# A minibinder against the Vibrio chaperone SicP

The starting design was a 64-residue minibinder that lay against SicP, a chaperone from Vibrio, mainly through one strand and one helix. Every structure and binding outcome described here came from computational prediction, not measurement.

Target sequence: MNHELALNRIGEQLGLPLEFDQSNQCMLLLDSHLLVSIKPKSDRWDVTCLLTKVEPEHEHILLKQALLVNNKLNQIEAGYIYFEDNSKALLYVTRIKNVENTEEITTKLTEVINRYEELQSIFQSKELSNEDIVLLRGSEHGY

Starting design: MYELLASKPKVIELSGDAKFEIREDGDTVTLRYKGEEYEIDAIVAEFLLYMLKPNRFVLIKRRR

Computed backbone of the complex, before any changes:
Amino acid sequence: MNHELALNRIGEQLGLPLEFDQSNQCMLLLDSHLLVSIKPKSDRWDVTCLLTKVEPEHEHILLKQALLVNNKLNQIEAGYIYFEDNSKALLYVTRIKNVENTEEITTKLTEVINRYEELQSIFQSKELSNEDIVLLRGSEHGY
Amino acid sequence: MYELLASKPKVIELSGDAKFEIREDGDTVTLRYKGEEYEIDAIVAEFLLYMLKPNRFVLIKRRR
Repeated sequence: MNHELALNRIGEQLGLPLEFDQSNQCMLLLDSHLLVSIKPKSDRWDVTCLLTKVEPEHEHILLKQALLVNNKLNQIEAGYIYFEDNSKALLYVTRIKNVENTEEITTKLTEVINRYEELQSIFQSKELSNEDIVLLRGSEHGY
Repeated sequence: MYELLASKPKVIELSGDAKFEIREDGDTVTLRYKGEEYEIDAIVAEFLLYMLKPNRFVLIKRRR
């Protein structure tokens, strides 16, 4: 699998200077707040997206929300939410397979970024409460 | 919709040329890089500077 060639092709199609750096990752920051890391693995790309930093006073509600949203993500096979305890980061993690097909990768990456944006809005909402379990919406519907 | 296609990207090398300054609102950080200024979400800047510490990242402003 030539991951670098695939990423270069995607970069040319999107007009982005994409490459894997010395740490074997491609790091993107979209619109000042959407932080995306792409790491090549044997037969796939692992995509990790920063949802929020979990402050102690919000940990209970945010982790409960993450578990509930994970049920939906699992049903649609769209990745999962991961809590990194050392950094207190709540992350959206997903995989892109078939990395030799440039059009499929571009489509999948667009879907990932759109879903990431929805998830970030949910987890950074100031109106989260115990009864407000916010479900991932396909509205997101206008995709 | 391929929102990424309309951007004008900048590659930010995190060598000594990038400077991050906290803004008064506390929600954003100004990134100064090679004579230009960019506004970055404070949570993102914290992770770039103190947690991830990447060698570089691509700064993208999406167009619709």

The binder's fifth strand paired with a target strand, V58 and I60 making backbone hydrogen bonds along target M27, L29 and D31. On either side, binder R56 formed a salt bridge with target E19, and binder R62 with target D31 and E117. The helix set V44, F47 and L48 against a largely hydrophobic patch that included target L29, L35, L50 and A89.

## The helix and the pairing strand

Step 1. Where P9->Y + I40->D + E46->Q + F47->L was made, predicted affinity fell far below that of the starting design, which remained the template for further mutation. No reliable pose emerged. Originally P9 had packed against target L16 and P17, I40 against target L29, and F47 against target L50, K53 and A89, while E46 paired with target K53. Disturbed hydrophobic packing and the lost salt bridge may both have contributed.

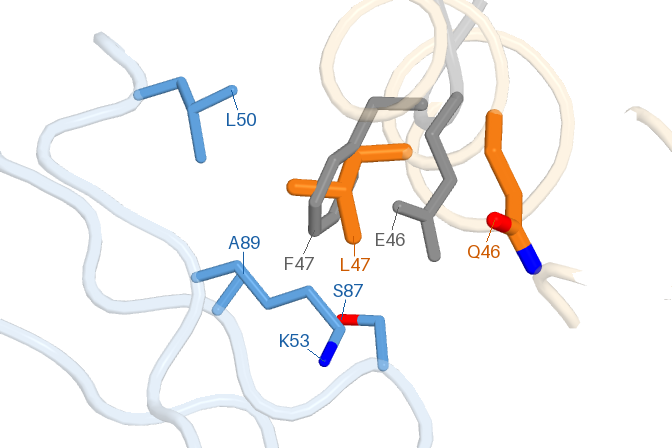
F47->L and E46->Q, with old side chains in gray, new ones in orange, and target L50, K53, S87 and A89 in blue. These views use one predicted model apiece and draw its polar contacts as dashes; the discussion ignores those that don't recur across predictions.

Step 2. The binder bearing I60->V was predicted to stick to the target better than the template, and replaced it. Valine kept the backbone bonds and the packing with target L16 and L30, but no longer reached target L28. Elsewhere, binder L52 and P54 gained contacts with target Q25. The shorter side chain may have let the strand settle more comfortably.

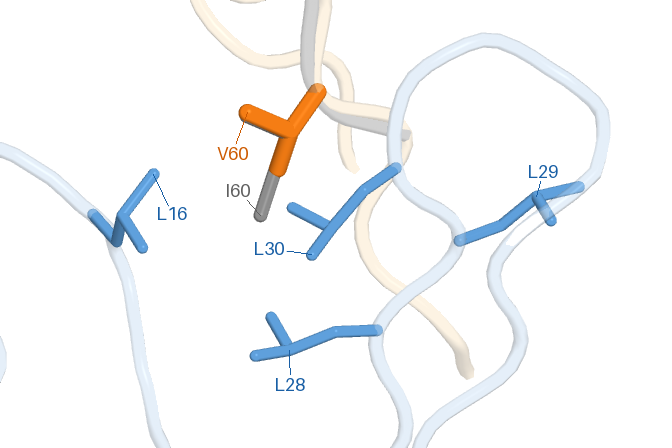
I60->V among target L16, L28, L29 and L30.

Step 3. Under I40->S + I43->Y + F47->W + L52->K, the modelled interface became much weaker. Y43 added hydrogen bonds to target H33, Q120 and Q124, and W47 spread onto target L35 and S87. However, S40 only grazed target L29, and K52 gave up leucine's packing with target M27, L35 and S37. Polar residues at hydrophobic sites, or crowding by the larger rings, could have outweighed the gains.

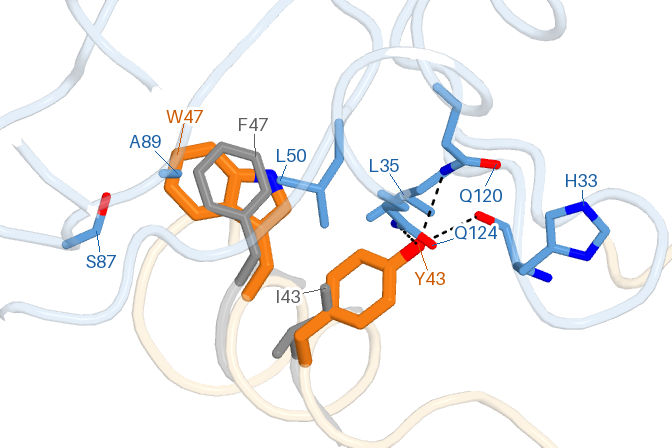
F47->W and I43->Y with target H33, L35, L50, S87, Q120 and Q124.

Step 4. E39->D + V44->A + E46->K + R62->F left the design a far weaker binder in the prediction. A44 retained packing only with target H33. K46 faced target K53 with a like charge, and F62 traded salt bridges to target D31 and E117 for contact with target L30. The damaged charge pairing was a plausible cause, which a new backbone bond from D39 to target S32 did not offset.

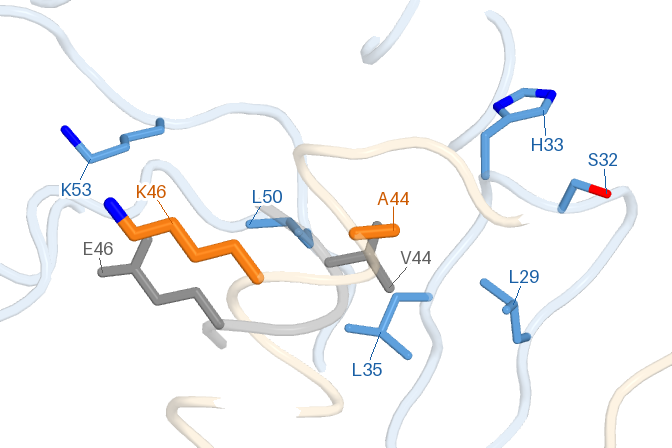
V44->A and E46->K beside target L29, H33, L35 and K53.

## The loops flanking the pairing strand

Step 5. Predicted affinity for the E46->F + N55->D + R56->A + F57->Y variant went down sharply, and its placement was uncertain. The mutations removed the partners of target K53 and E19, put an acid where N55 had met target D21, and added a hydroxyl to the ring that had covered target M27 and L29. Any of these could have hurt.

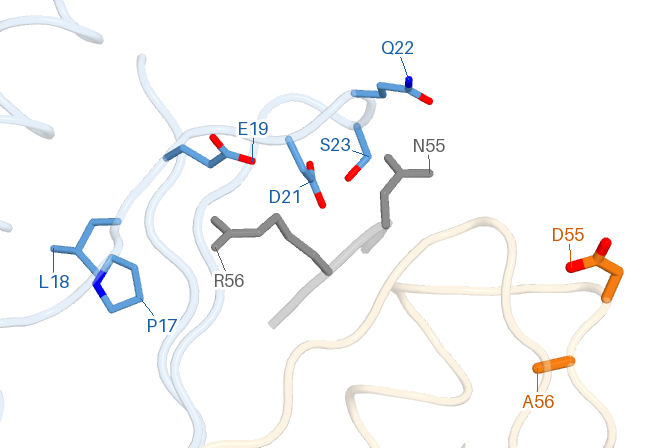
R56->A and N55->D, laid onto the template's pose, near target E19, D21, Q22 and S23.

Step 6. Where I40->A + D41->S + L59->I + R62->Y was made, computed affinity dropped steeply. S41 gained a backbone bond with target S32, and I59 packed against target L29, but A40 nearly lost that leucine. Y62 lay against target L30 and I113 without arginine's salt bridges. As in step 4, an aromatic residue at 62 accompanied a large loss, though neither step isolated it.

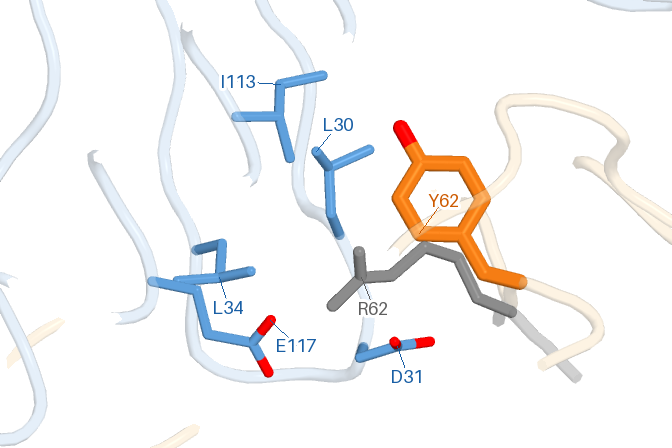
R62->Y with target L30, D31, I113 and E117.

Step 7. The binder bearing L5->N + P54->W + N55->K + L59->V was predicted to hold the target far less well than the template. It could not be placed reliably. L5 and L59 had been marginal, whereas P54 had rested on target Q25 and M27, and N55 had hydrogen-bonded along target D21, Q22 and S23. Disruption of that binder loop seemed the likelier explanation.

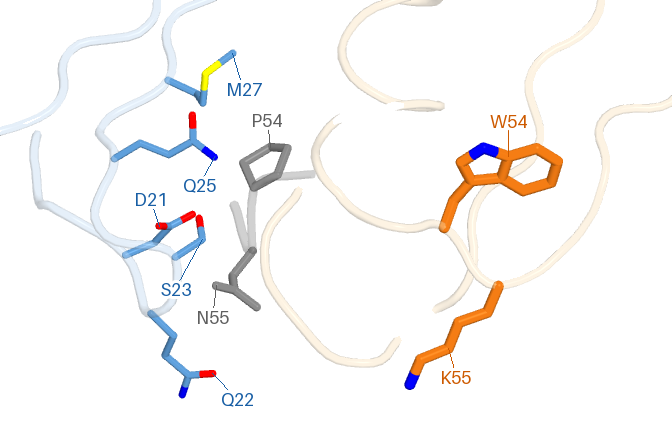
N55->K and P54->W, laid onto the template's pose, beside target D21, Q22, S23, Q25 and M27.

## The rim and the helix face

Step 8. Under Y2->R, the predicted interface became neither stronger nor weaker, and the template was kept. Tyrosine had only brushed target G15; arginine packed there and hydrogen-bonded to the backbone of target E12. Such contacts from a terminal loop apparently added little.

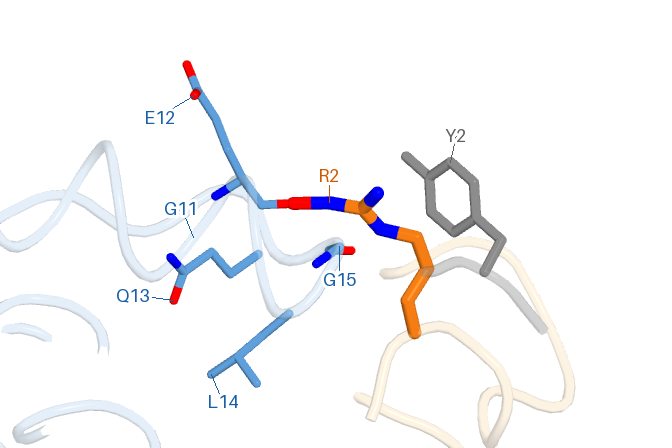
Y2->R near target E12, Q13, L14 and G15.

Step 9. V44->A left the design about as good a predicted binder and was not adopted. Alanine nearly lost valine's contacts with target L29, H33 and L35, but binder F47 reached target L35 and binder E39 made a backbone bond to target S32, perhaps compensating. This mutation alone therefore did not account for step 4.

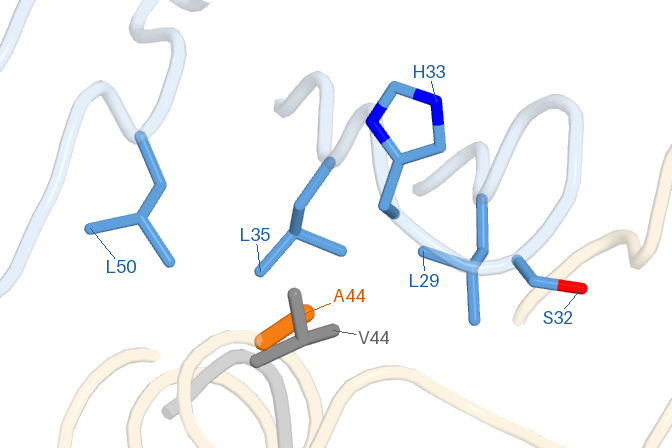
V44->A facing target L29, H33, L35 and L50.

Step 10. Predicted affinity for the V44->A + L52->A + R56->K + V58->I variant stayed about the same, so the template stood. Both alanines shed helix packing. K56 lost hydrogen bonds but preserved the salt bridge to target E19, and I58 kept the strand pairing while reaching target L18. Binder L4 and L5 also settled onto target L14, so gains and losses may have balanced.

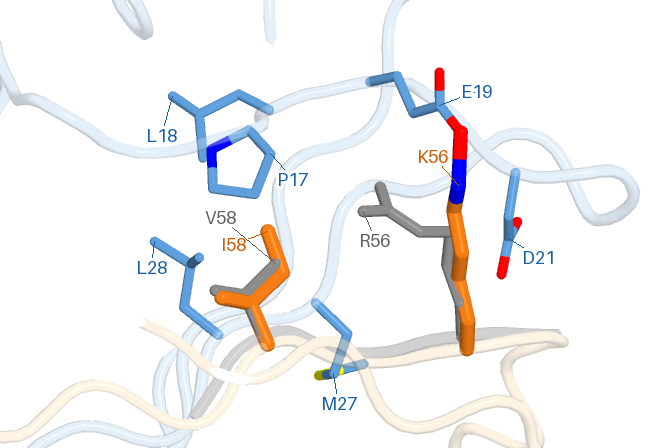
V58->I and R56->K with target P17, L18, E19, D21 and L28.

Step 11. Where K61->D was made, the binder's expected affinity fell. Lysine had made little contact with target D31, but aspartate brought a like charge close to it, and binder R64 lost its salt bridge to target E117. Repulsion from this acidic patch was the probable reason, since charges can interact without packing together.

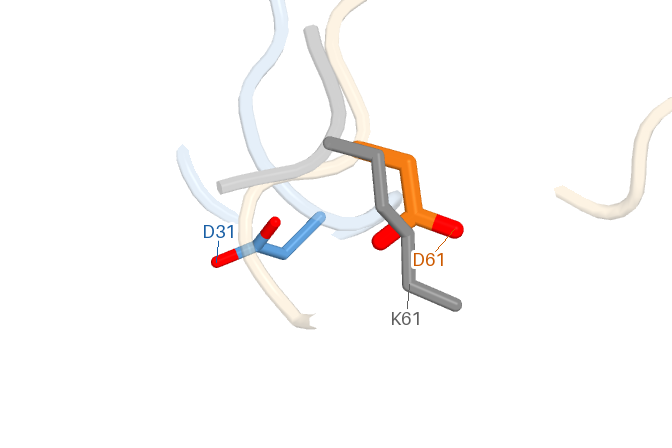
K61->D next to target D31.

Step 12. The binder bearing Y2->R + E39->I + M51->V + L52->A was predicted to stick better than the template, and all four mutations were carried forward. R2 and I39 made only glancing contacts. V51 kept target S87 but left target E84, and A52 lost most of leucine's contacts. Meanwhile binder I40, E46 and F47 gained packing with target S32, K53 and L35, respectively, and binder E13 no longer sat near the like-charged target E19. Smaller side chains may have let the helix reseat, but no single mutation could be credited.

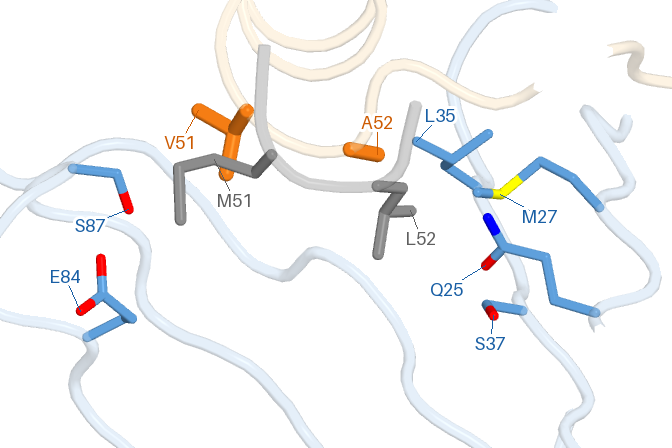
L52->A and M51->V with target Q25, M27, L35, S37, E84 and S87.

## The hydrophobic center and its surroundings

Step 13. Under V44->F, the computed interface became much weaker than the new template's. The ring packed against target H33 and L50, leaving target L29 and L35, and the pose shifted. Although the pairing strand picked up contacts, binder P9 and V11 came off target P17, and binder D41 off target H33. Since alanine had been tolerated here, phenylalanine was probably too large.

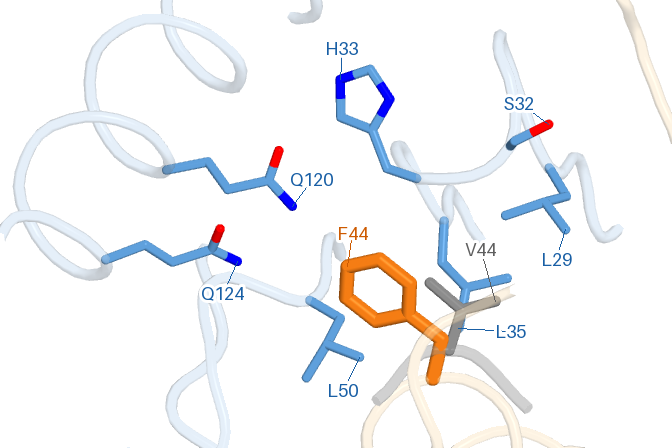
V44->F among target L29, H33, L35 and L50.

Step 14. E3->I + L5->Y + V58->T + L59->Q left a much weaker binder in the model. I3 and Y5 engaged target L14, and Q59 target L29. T58 kept its backbone bonds but lost target P17, while binder R56 stopped packing against target E19 and D21. Isoleucine had been accommodated at 58 in step 10, which made threonine's polar hydroxyl a suspect, though an unproven one.

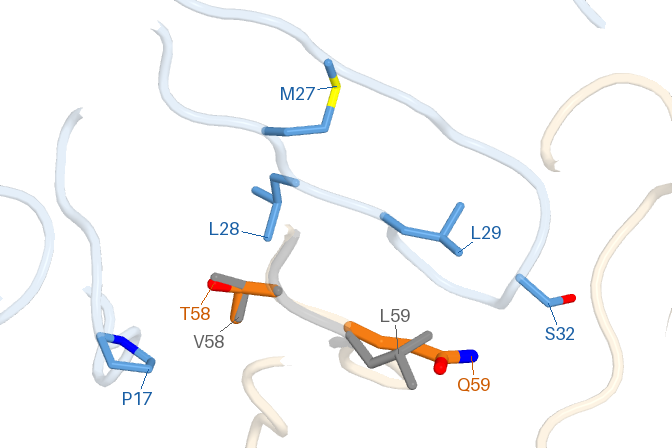
V58->T and L59->Q along target P17, M27, L28 and L29.

Step 15. Predicted affinity for the F47->Y variant was essentially unchanged, and phenylalanine was retained. Tyrosine covered the same target residues, L35, L50, A89 and L91. The ring seemed to do the work, with the hydroxyl making no evident difference.

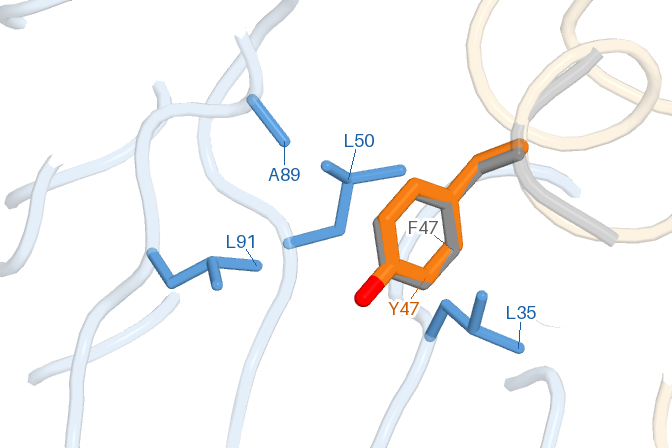
F47->Y against target L35, L50, A89 and L91.

Step 16. Where R56->F was made, modelled affinity was preserved, and the template kept its arginine. Phenylalanine still lay against target E19 and D21 but could form no salt bridge. This suggested that the charge at 56 was dispensable as long as the side chain covered that surface.

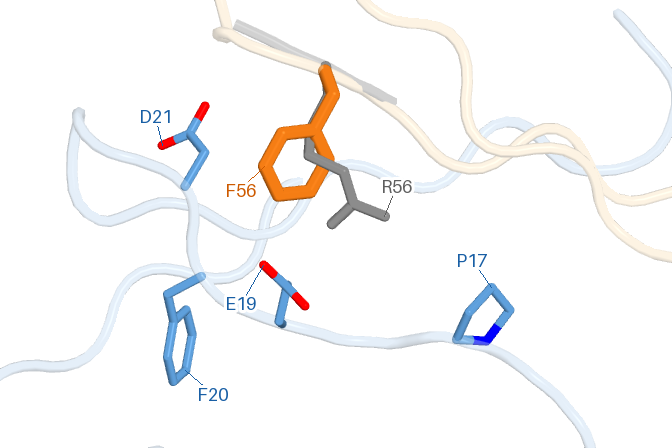
R56->F beside target P17, E19, F20 and D21.

Step 17. The binder bearing D17->S was expected to stick about as well as the template, which stayed in place. Neither residue made lasting contact with the target from this loop, consistent with a position outside the interface.

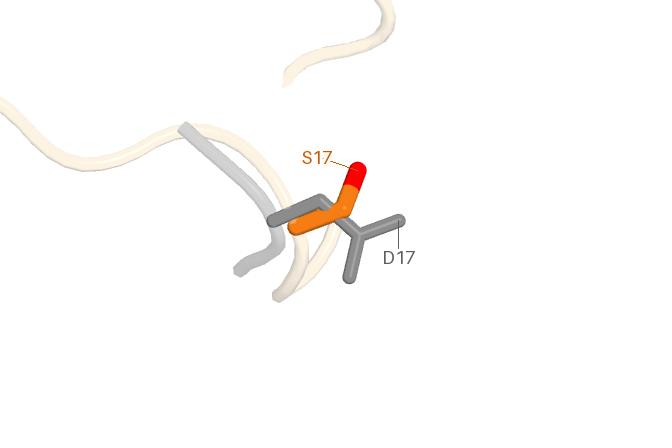
D17->S, with no target residue near enough to be drawn.

Step 18. Under I39->S + V44->Y + P54->Y + R56->K, the predicted interface became far weaker, and no dependable pose was found. I39 had been peripheral, and lysine at 56 had kept the salt bridge to target E19 in step 10. Tyrosine at 44 probably crowded the site at target L29, H33 and L35, much as phenylalanine seemed to. Replacing P54, which had rested on target M27, may have added to the loss.

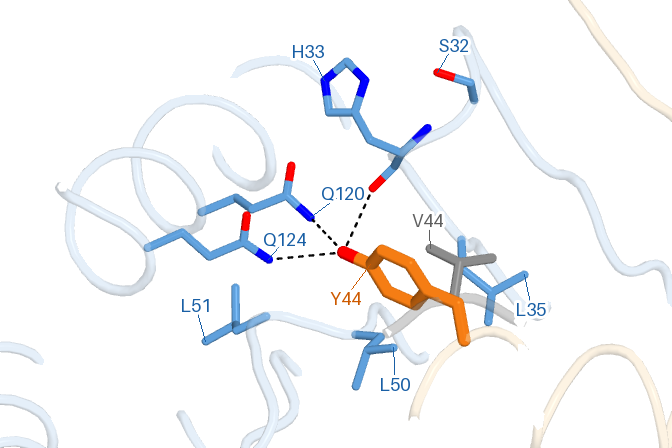
V44->Y with target S32, H33, L35 and L50.

## The whole interface

The best design was the template from step 12, carrying Y2->R + E39->I + M51->V + L52->A + I60->V. It was predicted to bind far better than the start, with a confidently modelled interface.

Final design: MRELLASKPKVIELSGDAKFEIREDGDTVTLRYKGEEYIIDAIVAEFLLYVAKPNRFVLVKRRR

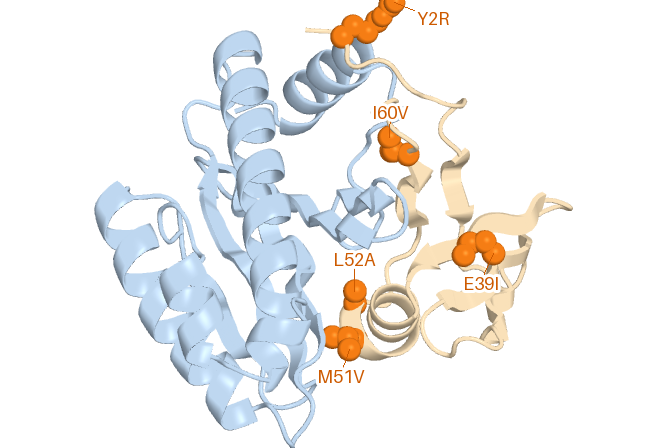
The final complex, with the target in pale blue, the binder in pale orange and side chains that differ from the start as orange spheres.

The predictions favored a binder strand paired with target M27, L29 and D31 and carrying branched hydrophobic side chains. Valine outperformed isoleucine at binder 60, the only gain traced to a single mutation, while either appeared acceptable at 58. Binder F57 and I40 covered target L29 alongside. On the helix, the predictions favored a small residue at 44, valine or alanine, and phenylalanine or tyrosine at 47 over target L35, L50, A89 and L91. Smaller residues at 51 and 52 belonged to an improved combination.

Around this center, the favored designs kept binder E46 opposite target K53, binder R62 and R64 toward the acidic patch of target D31 and E117, and binder P54 and N55 against the stretch from target D21 to M27. Binder positions 2, 17 and 56 tolerated the single substitutions tried.

The clearest things to avoid were an aromatic ring at binder 44 and an acid at 61. The predictions also disfavored small or polar residues at 40, loss of the charge at 46 or 62, replacement of P54 or N55, and threonine at 58, although these were only seen in combination with other mutations.